Biochemist: What surface of the target does the binder cover?

Structural biologist: A patch of helices, strands and loops on BrxF, the P-loop-containing protein of the BREX-3 system from Bacilli. Two helices of the minibinder lie across it. All structures and effects on binding here are inferred by computation, not observed.

Biochemist: The target sequence is MNTHFLEQIENSISVVSERYFKQIFVYDYINGNSVKTFAETHSLPYINVNIEISRILQDIPVSRRSFRITEVFQQLIDKYHDDVICLDYYELLFDNSLEIDPMILIKNNSRYKTLIISWRGKIIGDTLTHGEPGHPEYKKFIVQDAIIIK

The starting binder is DELRNIMKVLVEFLGSFELKEALLRSVIDAFPEEYSPEEIEEEFEELMEEYEKRKRRRRREEEE

Modelled complex:
């Protein structure tokens, strides 16, 4: 456990609390567990998005999932009363079949609650990536409305 | 069971080789005390094969 990393997250929460969008992306990449550790240490909600969304989607016909996913994600966030929510394992949201922009979805749900995302893609400066070049789900994002912790 | 049903949904989202690894990590993280990583990988591979077989059969039936 790296205590200076926990301090960086704490400081970032204070900074984003004054912003319209309260997003923090933490570079955990493949093996990092900084966000999970932070959530456990502070007794905050820690959401495994792939798993929790899948529990709901199993009851929704495949052809209807793209129409329901925005509402499903919002309900997942809204069921917690906490002002700070940690998200991990979100890669399902990037699937083209859902027909959404996951970064817009996350951003739009960060107006009233702080979202801390364990980012599993790469971070190069202000550019966040999902997937690898040449793959259908590969995407690059320039993120300007968030704190990025590397 | 619950794990198998979740993995059936996740298999439907396999768009790329690299997404497979991320989805596997999700499941391993979610069930750390119930299943070993090896058990989860084996079940996931079986479900992937079942899904691909259903896709091939469905495609063949549509062409008839």
């Amino acid at each position: 456990m790296n205590t200076h990393f926990l301090e960086q997250i704490e400081n970032s929460i204070s900074v984003v609390s004054e912003r319209y969008f309260k997003q923090i992306f933490v570079y955990d990449y493949i093996n990092g567990n900084s966000v999970k550790t932070f959530a456990e240490t502070h007794s905050l909600p820690y959401i495994n998005v792939n798993i929790e969304i899948s529990r709901i989607l199993q009851d929704i016909p495949v052809s209807r999932r793209s129409f329901r996913i925005t509402e499903v994600f919002q309900q997942l966030i809204d069921k917690y009363h906490d002002d700070v929510i940690c998200l991990d394992y979100y890669e399902l949201l990037f699937d083209n079949s859902l027909e959404i922009d996951p970064m817009i979805l996350i951003k739009n749900n960060s107006r009233y609650k702080t979202l801390i995302i364990s980012w599993r893609g790469k971070i190069i400066g202000d550019t966040l990536t999902h997937g690898e070049p040449g793959h259908p789900e590969y995407k690059k994002f320039i993120v300007q409305d968030a704190i990025i912790i590397k | 069971d619950e794990l198998r049903n979740i993995m059936k949904v996740l298999v439907e989202f396999l768009g790329s080789f690299e997404l497979k690894e991320a989805l596997l990590r999700s499941v391993i993280d979610a069930f750390p005390e119930e299943y070993s990583p090896e058990e989860i990988e084996e079940e996931f591979e079986e479900l992937m094969e079942e899904y691909e077989k259903r896709k091939r059969r469905r495609r063949r039936e549509e062409e008839e």

Each round modifies the incumbent, the best design so far. What does p.Leu19Met/p.Ser26Asn/p.Val27Ile do?

Structural biologist: It brings a predicted loss. In the binder's second helix, Ser26 hydrogen-bonds to target Asn50 and packs against Ile51; the larger Asn does neither, so it may fit poorly. Met19 moves from target Glu91 to Ile30, while Ile27 stays marginal.

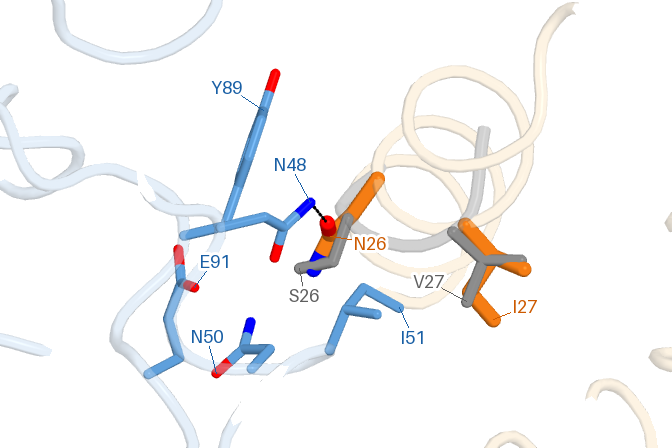
Close-up of p.Ser26Asn/p.Val27Ile near target Asn48, Asn50 and Ile51, with old side chains gray, new ones orange and target residues blue. Throughout, dashed lines are the polar contacts of just the one model drawn; some don't hold up in repeat predictions, and the text doesn't count them.

Biochemist: And p.Arg25His/p.Ala30Leu?

Structural biologist: A large predicted loss. His25 rests on target Tyr89, giving up the arginine's contact with target Ile30. Binder Leu30 meets target Ile51 as alanine did, perhaps with too much bulk, though either replacement could be responsible.

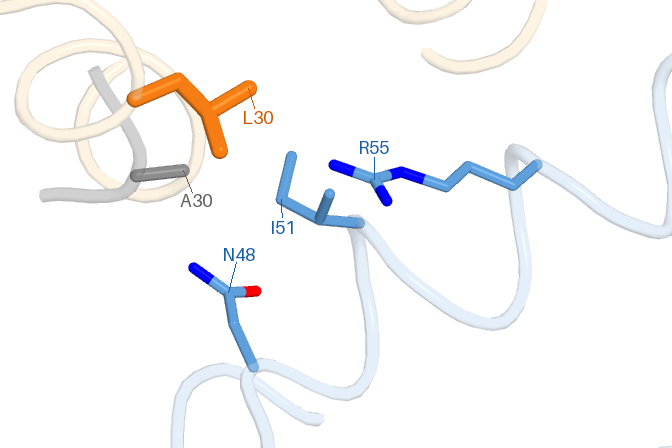
The p.Ala30Leu replacement beside target Asn48, Ile51 and Arg55.

Biochemist: What about p.Asn5Gln/p.Gly15Lys?

Structural biologist: Predicted binding is essentially unchanged. Gln5, like the asparagine, only brushes target Gln58. Lys15, in the loop between the helices, adds a salt bridge to target Asp95, but exposed ion pairs often earn little in competition with water.

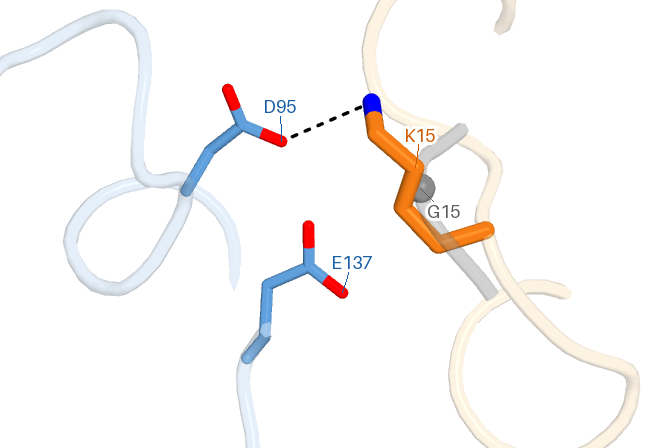
The p.Gly15Lys replacement with target Asp95 and Glu137.

Biochemist: How does p.Leu10Gln/p.Ala30Val fare?

Structural biologist: The predicted loss is large. Leu10, in the first helix, packs against target Asn50, whereas polar Gln only grazes that area. Val30 reaches target Asn48 as well as Ile51, and binder Ser26 loses its hydrogen bond to Asn50. Weaker packing and crowding are both plausible causes.

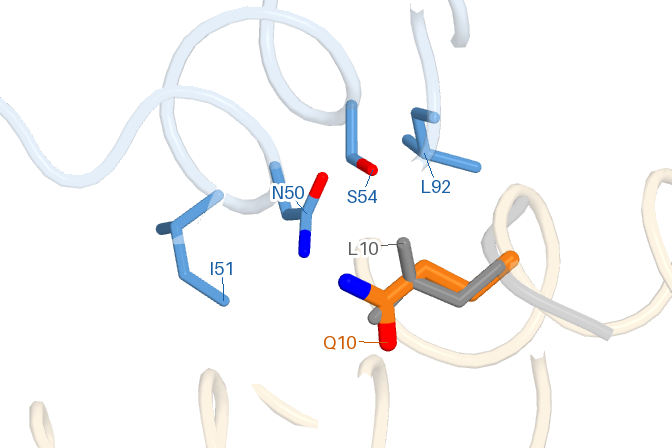
The p.Leu10Gln replacement among target Asn50, Ile51, Ser54 and Leu92.

Biochemist: And p.Phe13Arg/p.Phe31Leu?

Structural biologist: Another large predicted loss. The Phe13 ring sits against target Leu57, Leu92, Leu98 and Asp95. Arginine pairs with Asp95, but abandons Leu57 and Leu98 and brings positive charge near target Arg65. That probably matters more than binder residue 31 losing its faint touch on target Arg55.

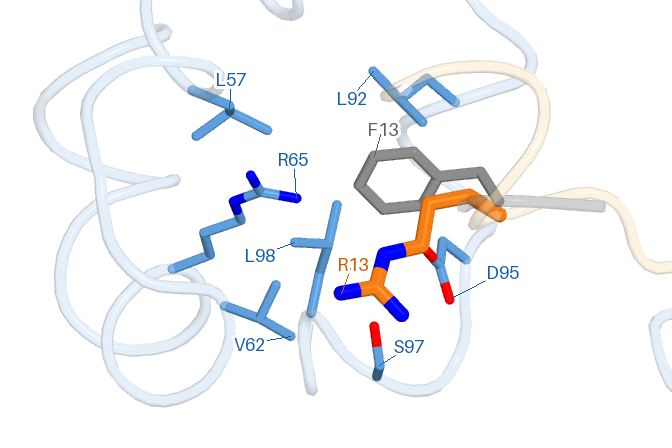
The p.Phe13Arg replacement amid target Leu57, Arg65, Leu92, Asp95 and Leu98.

Biochemist: What comes of p.Leu10Phe/p.Ser16Glu/p.Arg25Met?

Structural biologist: No clear predicted change. Phe10 keeps target Asn50 and adds Ile51 and Leu92. Glu16 leaves target His135 and approaches the like-charged Glu137, while Met25 lets go of target Ile30. Better packing may offset those costs.

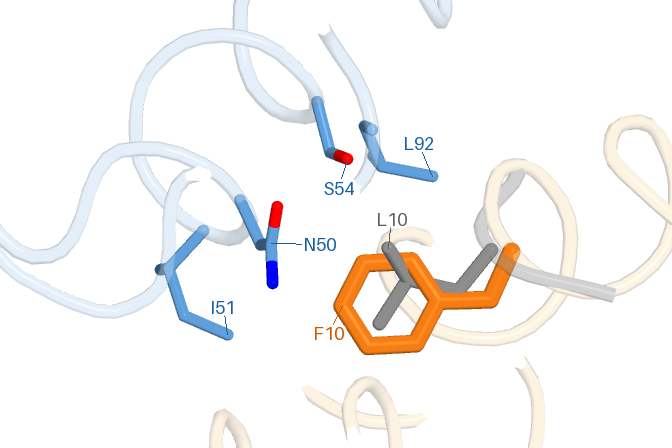
The p.Leu10Phe replacement with target Asn50, Ile51, Ser54 and Leu92.

Biochemist: Next is p.Leu19Thr/p.Asp29Gln.

Structural biologist: That gives a predicted gain and becomes the incumbent. Binder residue 29 trades a salt bridge with target Lys36 for a hydrogen bond to Asn48, still packing on Tyr89; the longer, neutral amide may suit that spot. Thr19 gives up the leucine's contact with target Glu91, and the binder loop gains hydrogen bonds to target Asp95 and His135. The replacements' shares can't be separated.

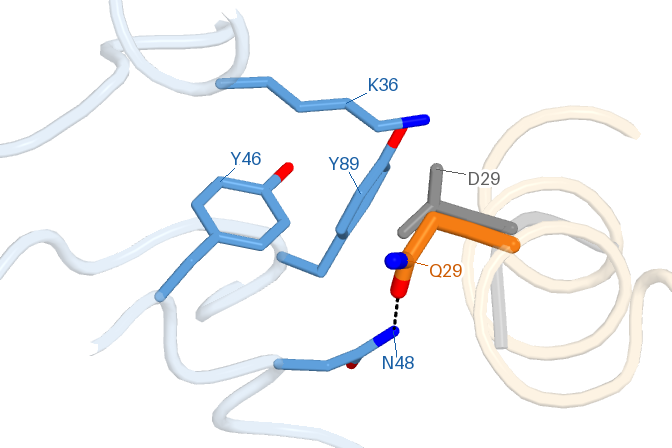
The p.Asp29Gln replacement near target Lys36, Tyr46, Asn48 and Tyr89.

Biochemist: On that background, p.Phe17Pro/p.Glu18Val/p.Ser26Ala?

Structural biologist: A predicted loss. At the start of the second helix, Phe17 packs against target Asn50 and Glu91; proline lies by Phe94 and Glu137 instead. Val18 removes a charge near target Glu132, but Ala26 cannot hydrogen-bond through its side chain to target Asn50. The loop's new hydrogen bonds also disappear, which may contribute.

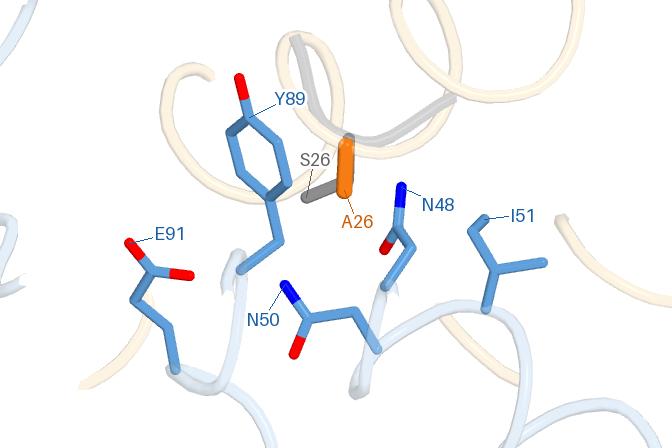
The p.Ser26Ala replacement with target Asn48, Asn50, Ile51 and Tyr89.

Biochemist: What about p.Phe13Val/p.Ser26His/p.Val27Tyr?

Structural biologist: A large predicted loss, with the binder shifting position. Val13 no longer reaches the target's leucines. His26 leaves target Asn48 and Asn50 for Glu91 and Arg120, and Tyr27 finds no steady partner. Shrinking a hydrophobic anchor while enlarging a close-fitting residue probably unseats the helices.

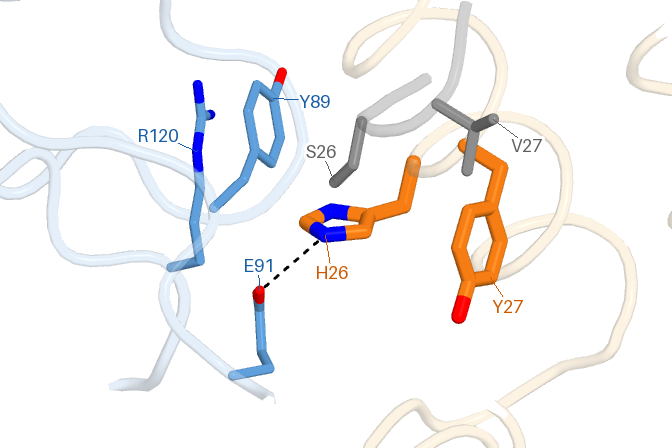
The p.Ser26His/p.Val27Tyr replacements near target Tyr89, Glu91 and Arg120, with the old binder laid onto the new pose.

Biochemist: And p.Phe17Leu/p.Arg25Gly?

Structural biologist: This comes out as a predicted loss. Leu17 lacks the ring's packing against target Asn50 and Glu91, and the binder loop trades hydrogen bonds to target Asp95 for one to Glu137. Arg25 only skims the target in this incumbent, but glycine may destabilize the helix.

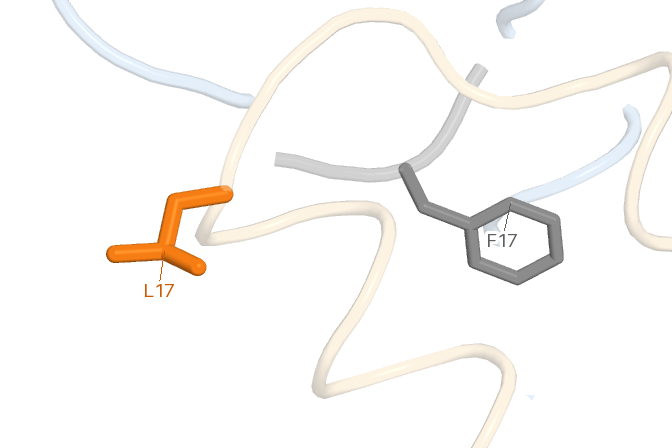
The p.Phe17Leu replacement, with the old binder laid onto the new pose and no target residue close enough to draw.

Biochemist: What does p.Phe17Pro/p.Ala22Leu/p.Ser26Ala give?

Structural biologist: A predicted gain, so all three are carried forward. Ala22 has no steady contact, whereas leucine spans target Ile30, Glu91 and Arg120, presumably covering their nonpolar carbons. Pro17 sits largely clear of the target, Ala26 keeps the backbone hydrogen bond to target Asn48, and binder Ser16 now bonds to target Glu137. Pro17 and Ala26 also featured in a predicted loss, which points toward Leu22, although that variant carried Val18 too.

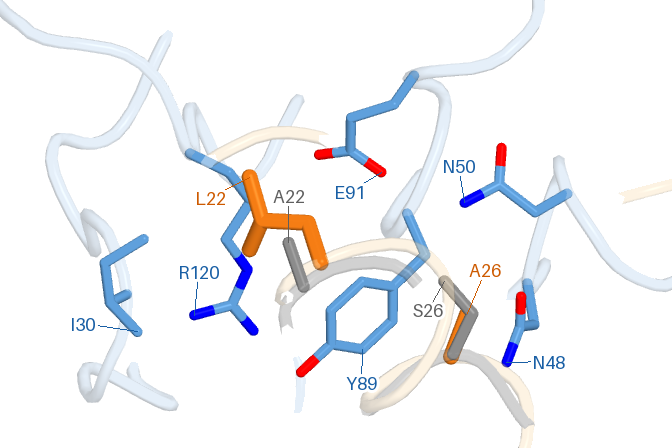
The p.Ala22Leu/p.Ser26Ala replacements with target Ile30, Asn48, Asn50, Glu91 and Arg120.

Biochemist: Then p.Glu18Val/p.Glu49Ala/p.Glu64Gln?

Structural biologist: The prediction stays level. In this incumbent, Glu18 hydrogen-bonds to target Tyr29 and pairs with Lys122, but sits near negative Glu132. Valine sheds those attractions and the repulsion, packs against target Ile30 and Gly131, and keeps the backbone bond to Glu132. Binder positions 49 and 64 make no steady contact.

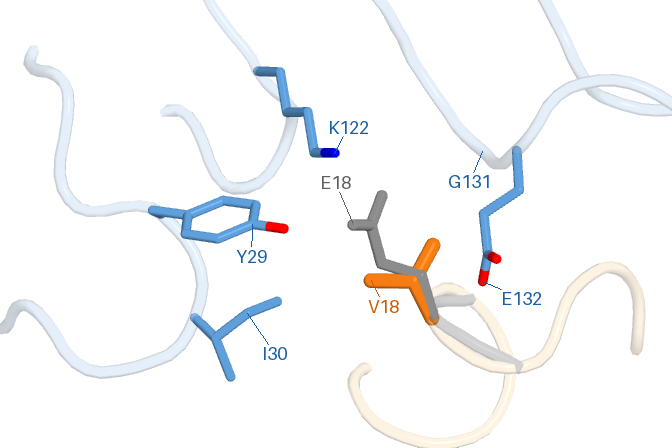
The p.Glu18Val replacement among target Tyr29, Ile30, Lys122, Gly131 and Glu132.

Biochemist: And p.Glu18Val/p.Glu46Arg?

Structural biologist: Again, neither a predicted gain nor a loss. Val18 lies against target Gly131 and Glu132 with its backbone bond intact, and residue 46, in the binder's third helix, stays off the interface. The glutamate's attractions and repulsion may roughly cancel.

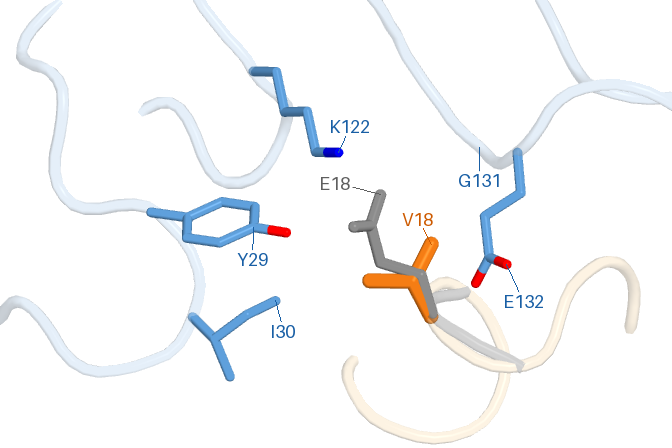
The p.Glu18Val replacement beside target Lys122, Gly131 and Glu132.

Biochemist: How about p.Thr19Leu/p.Arg25Asn/p.Val27Tyr?

Structural biologist: A large predicted loss. Leu19 packs against target Glu91, His130 and Gly131 but forfeits the hydrogen bond that threonine now makes to Glu137. The short Asn25 loses arginine's bonds to target Asn31 and the Ile30 backbone. Tyr27 presses on target Ile51, and binder Phe13 slips off Leu57 and Leu98. The added packing apparently cannot compensate.

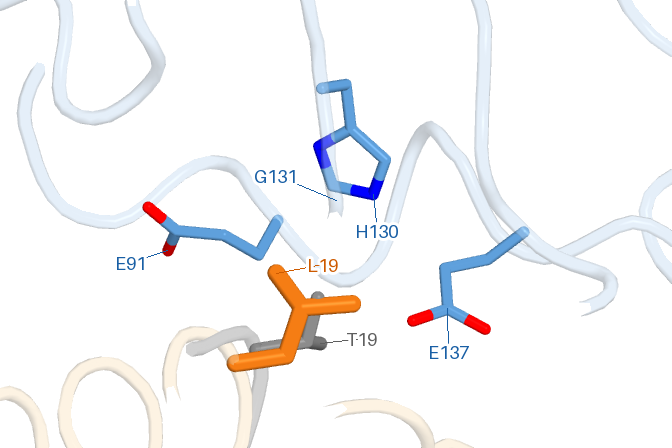
The p.Thr19Leu replacement with target Glu91, His130, Gly131 and Glu137.

Biochemist: What happens with p.Leu10Glu/p.Val27Asp?

Structural biologist: The predicted loss is large, and the binder can't be placed reliably, so there are no new contacts to interpret. Carboxylates replace nonpolar side chains near target Asn50 and Ile51, and burying them could disrupt the interface or the binder's fold.

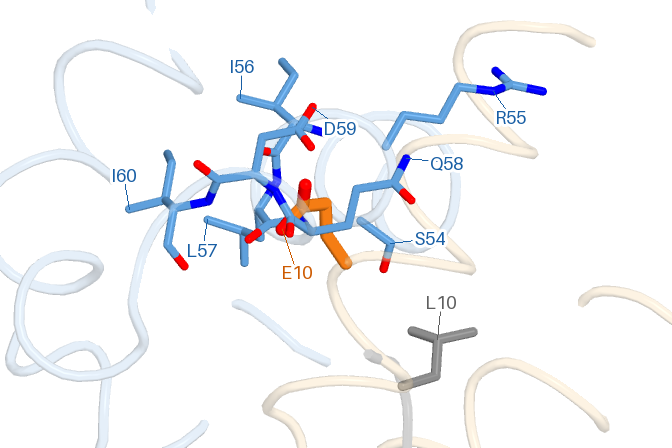
The p.Leu10Glu replacement near target Ser54, Arg55, Leu57 and Gln58, with the variant laid onto the earlier design's pose.

Biochemist: And p.Glu2Tyr/p.Gln29Arg?

Structural biologist: Also a large predicted loss. Tyr2 still hydrogen-bonds to target Arg55, but the salt bridge is gone. Arg29 retains target Tyr89 while losing glutamine's packing on Tyr46 and bond to Asn48. Both ends of the interface change, so either could be the cause.

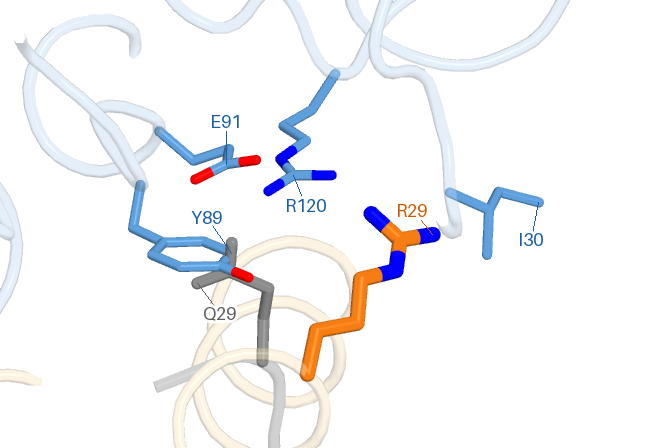
The p.Gln29Arg replacement near target Ile30, Tyr89, Glu91 and Arg120, with the old binder laid onto the new pose.

Biochemist: Which design is best overall?

Structural biologist: The one carrying p.Phe17Pro/p.Leu19Thr/p.Ala22Leu/p.Ser26Ala/p.Asp29Gln, a predicted gain over the start with a confidently modelled interface.

Its sequence is DELRNIMKVLVEFLGSPETKELLLRAVIQAFPEEYSPEEIEEEFEELMEEYEKRKRRRRREEEE

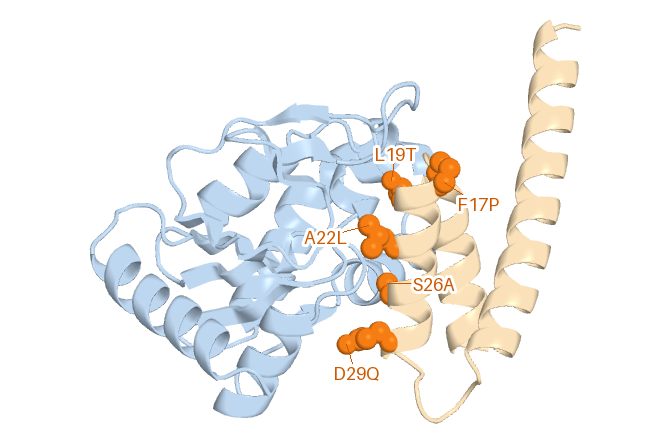
The whole final complex, with the target pale blue, the binder pale orange and side chains that differ from the start as orange spheres.

Biochemist: So what does this target want from a binder?

Structural biologist: Since replacements came in groups, each preference is an inference. On the first helix, the predictions favor an aromatic ring at 13 against the target's leucines and a sizeable nonpolar residue at 10. Ile6 and Val9 pack alongside, with Glu2 and Glu12 facing target Arg55 and Arg65.

On the second helix, they favor leucine at 22, small residues at 26 and 30, and glutamine at 29 by target Asn48 and Tyr89. Ser16 and Thr19 offer hydroxyls to target Glu137, Arg25 reaches target Ile30 and Asn31, and position 18 accepts glutamate or valine.

They disfavor polar or charged residues at 10, shrinking or charging 13, extra bulk at 26, 27 or 30, shorter side chains at 25, and arginine at 29.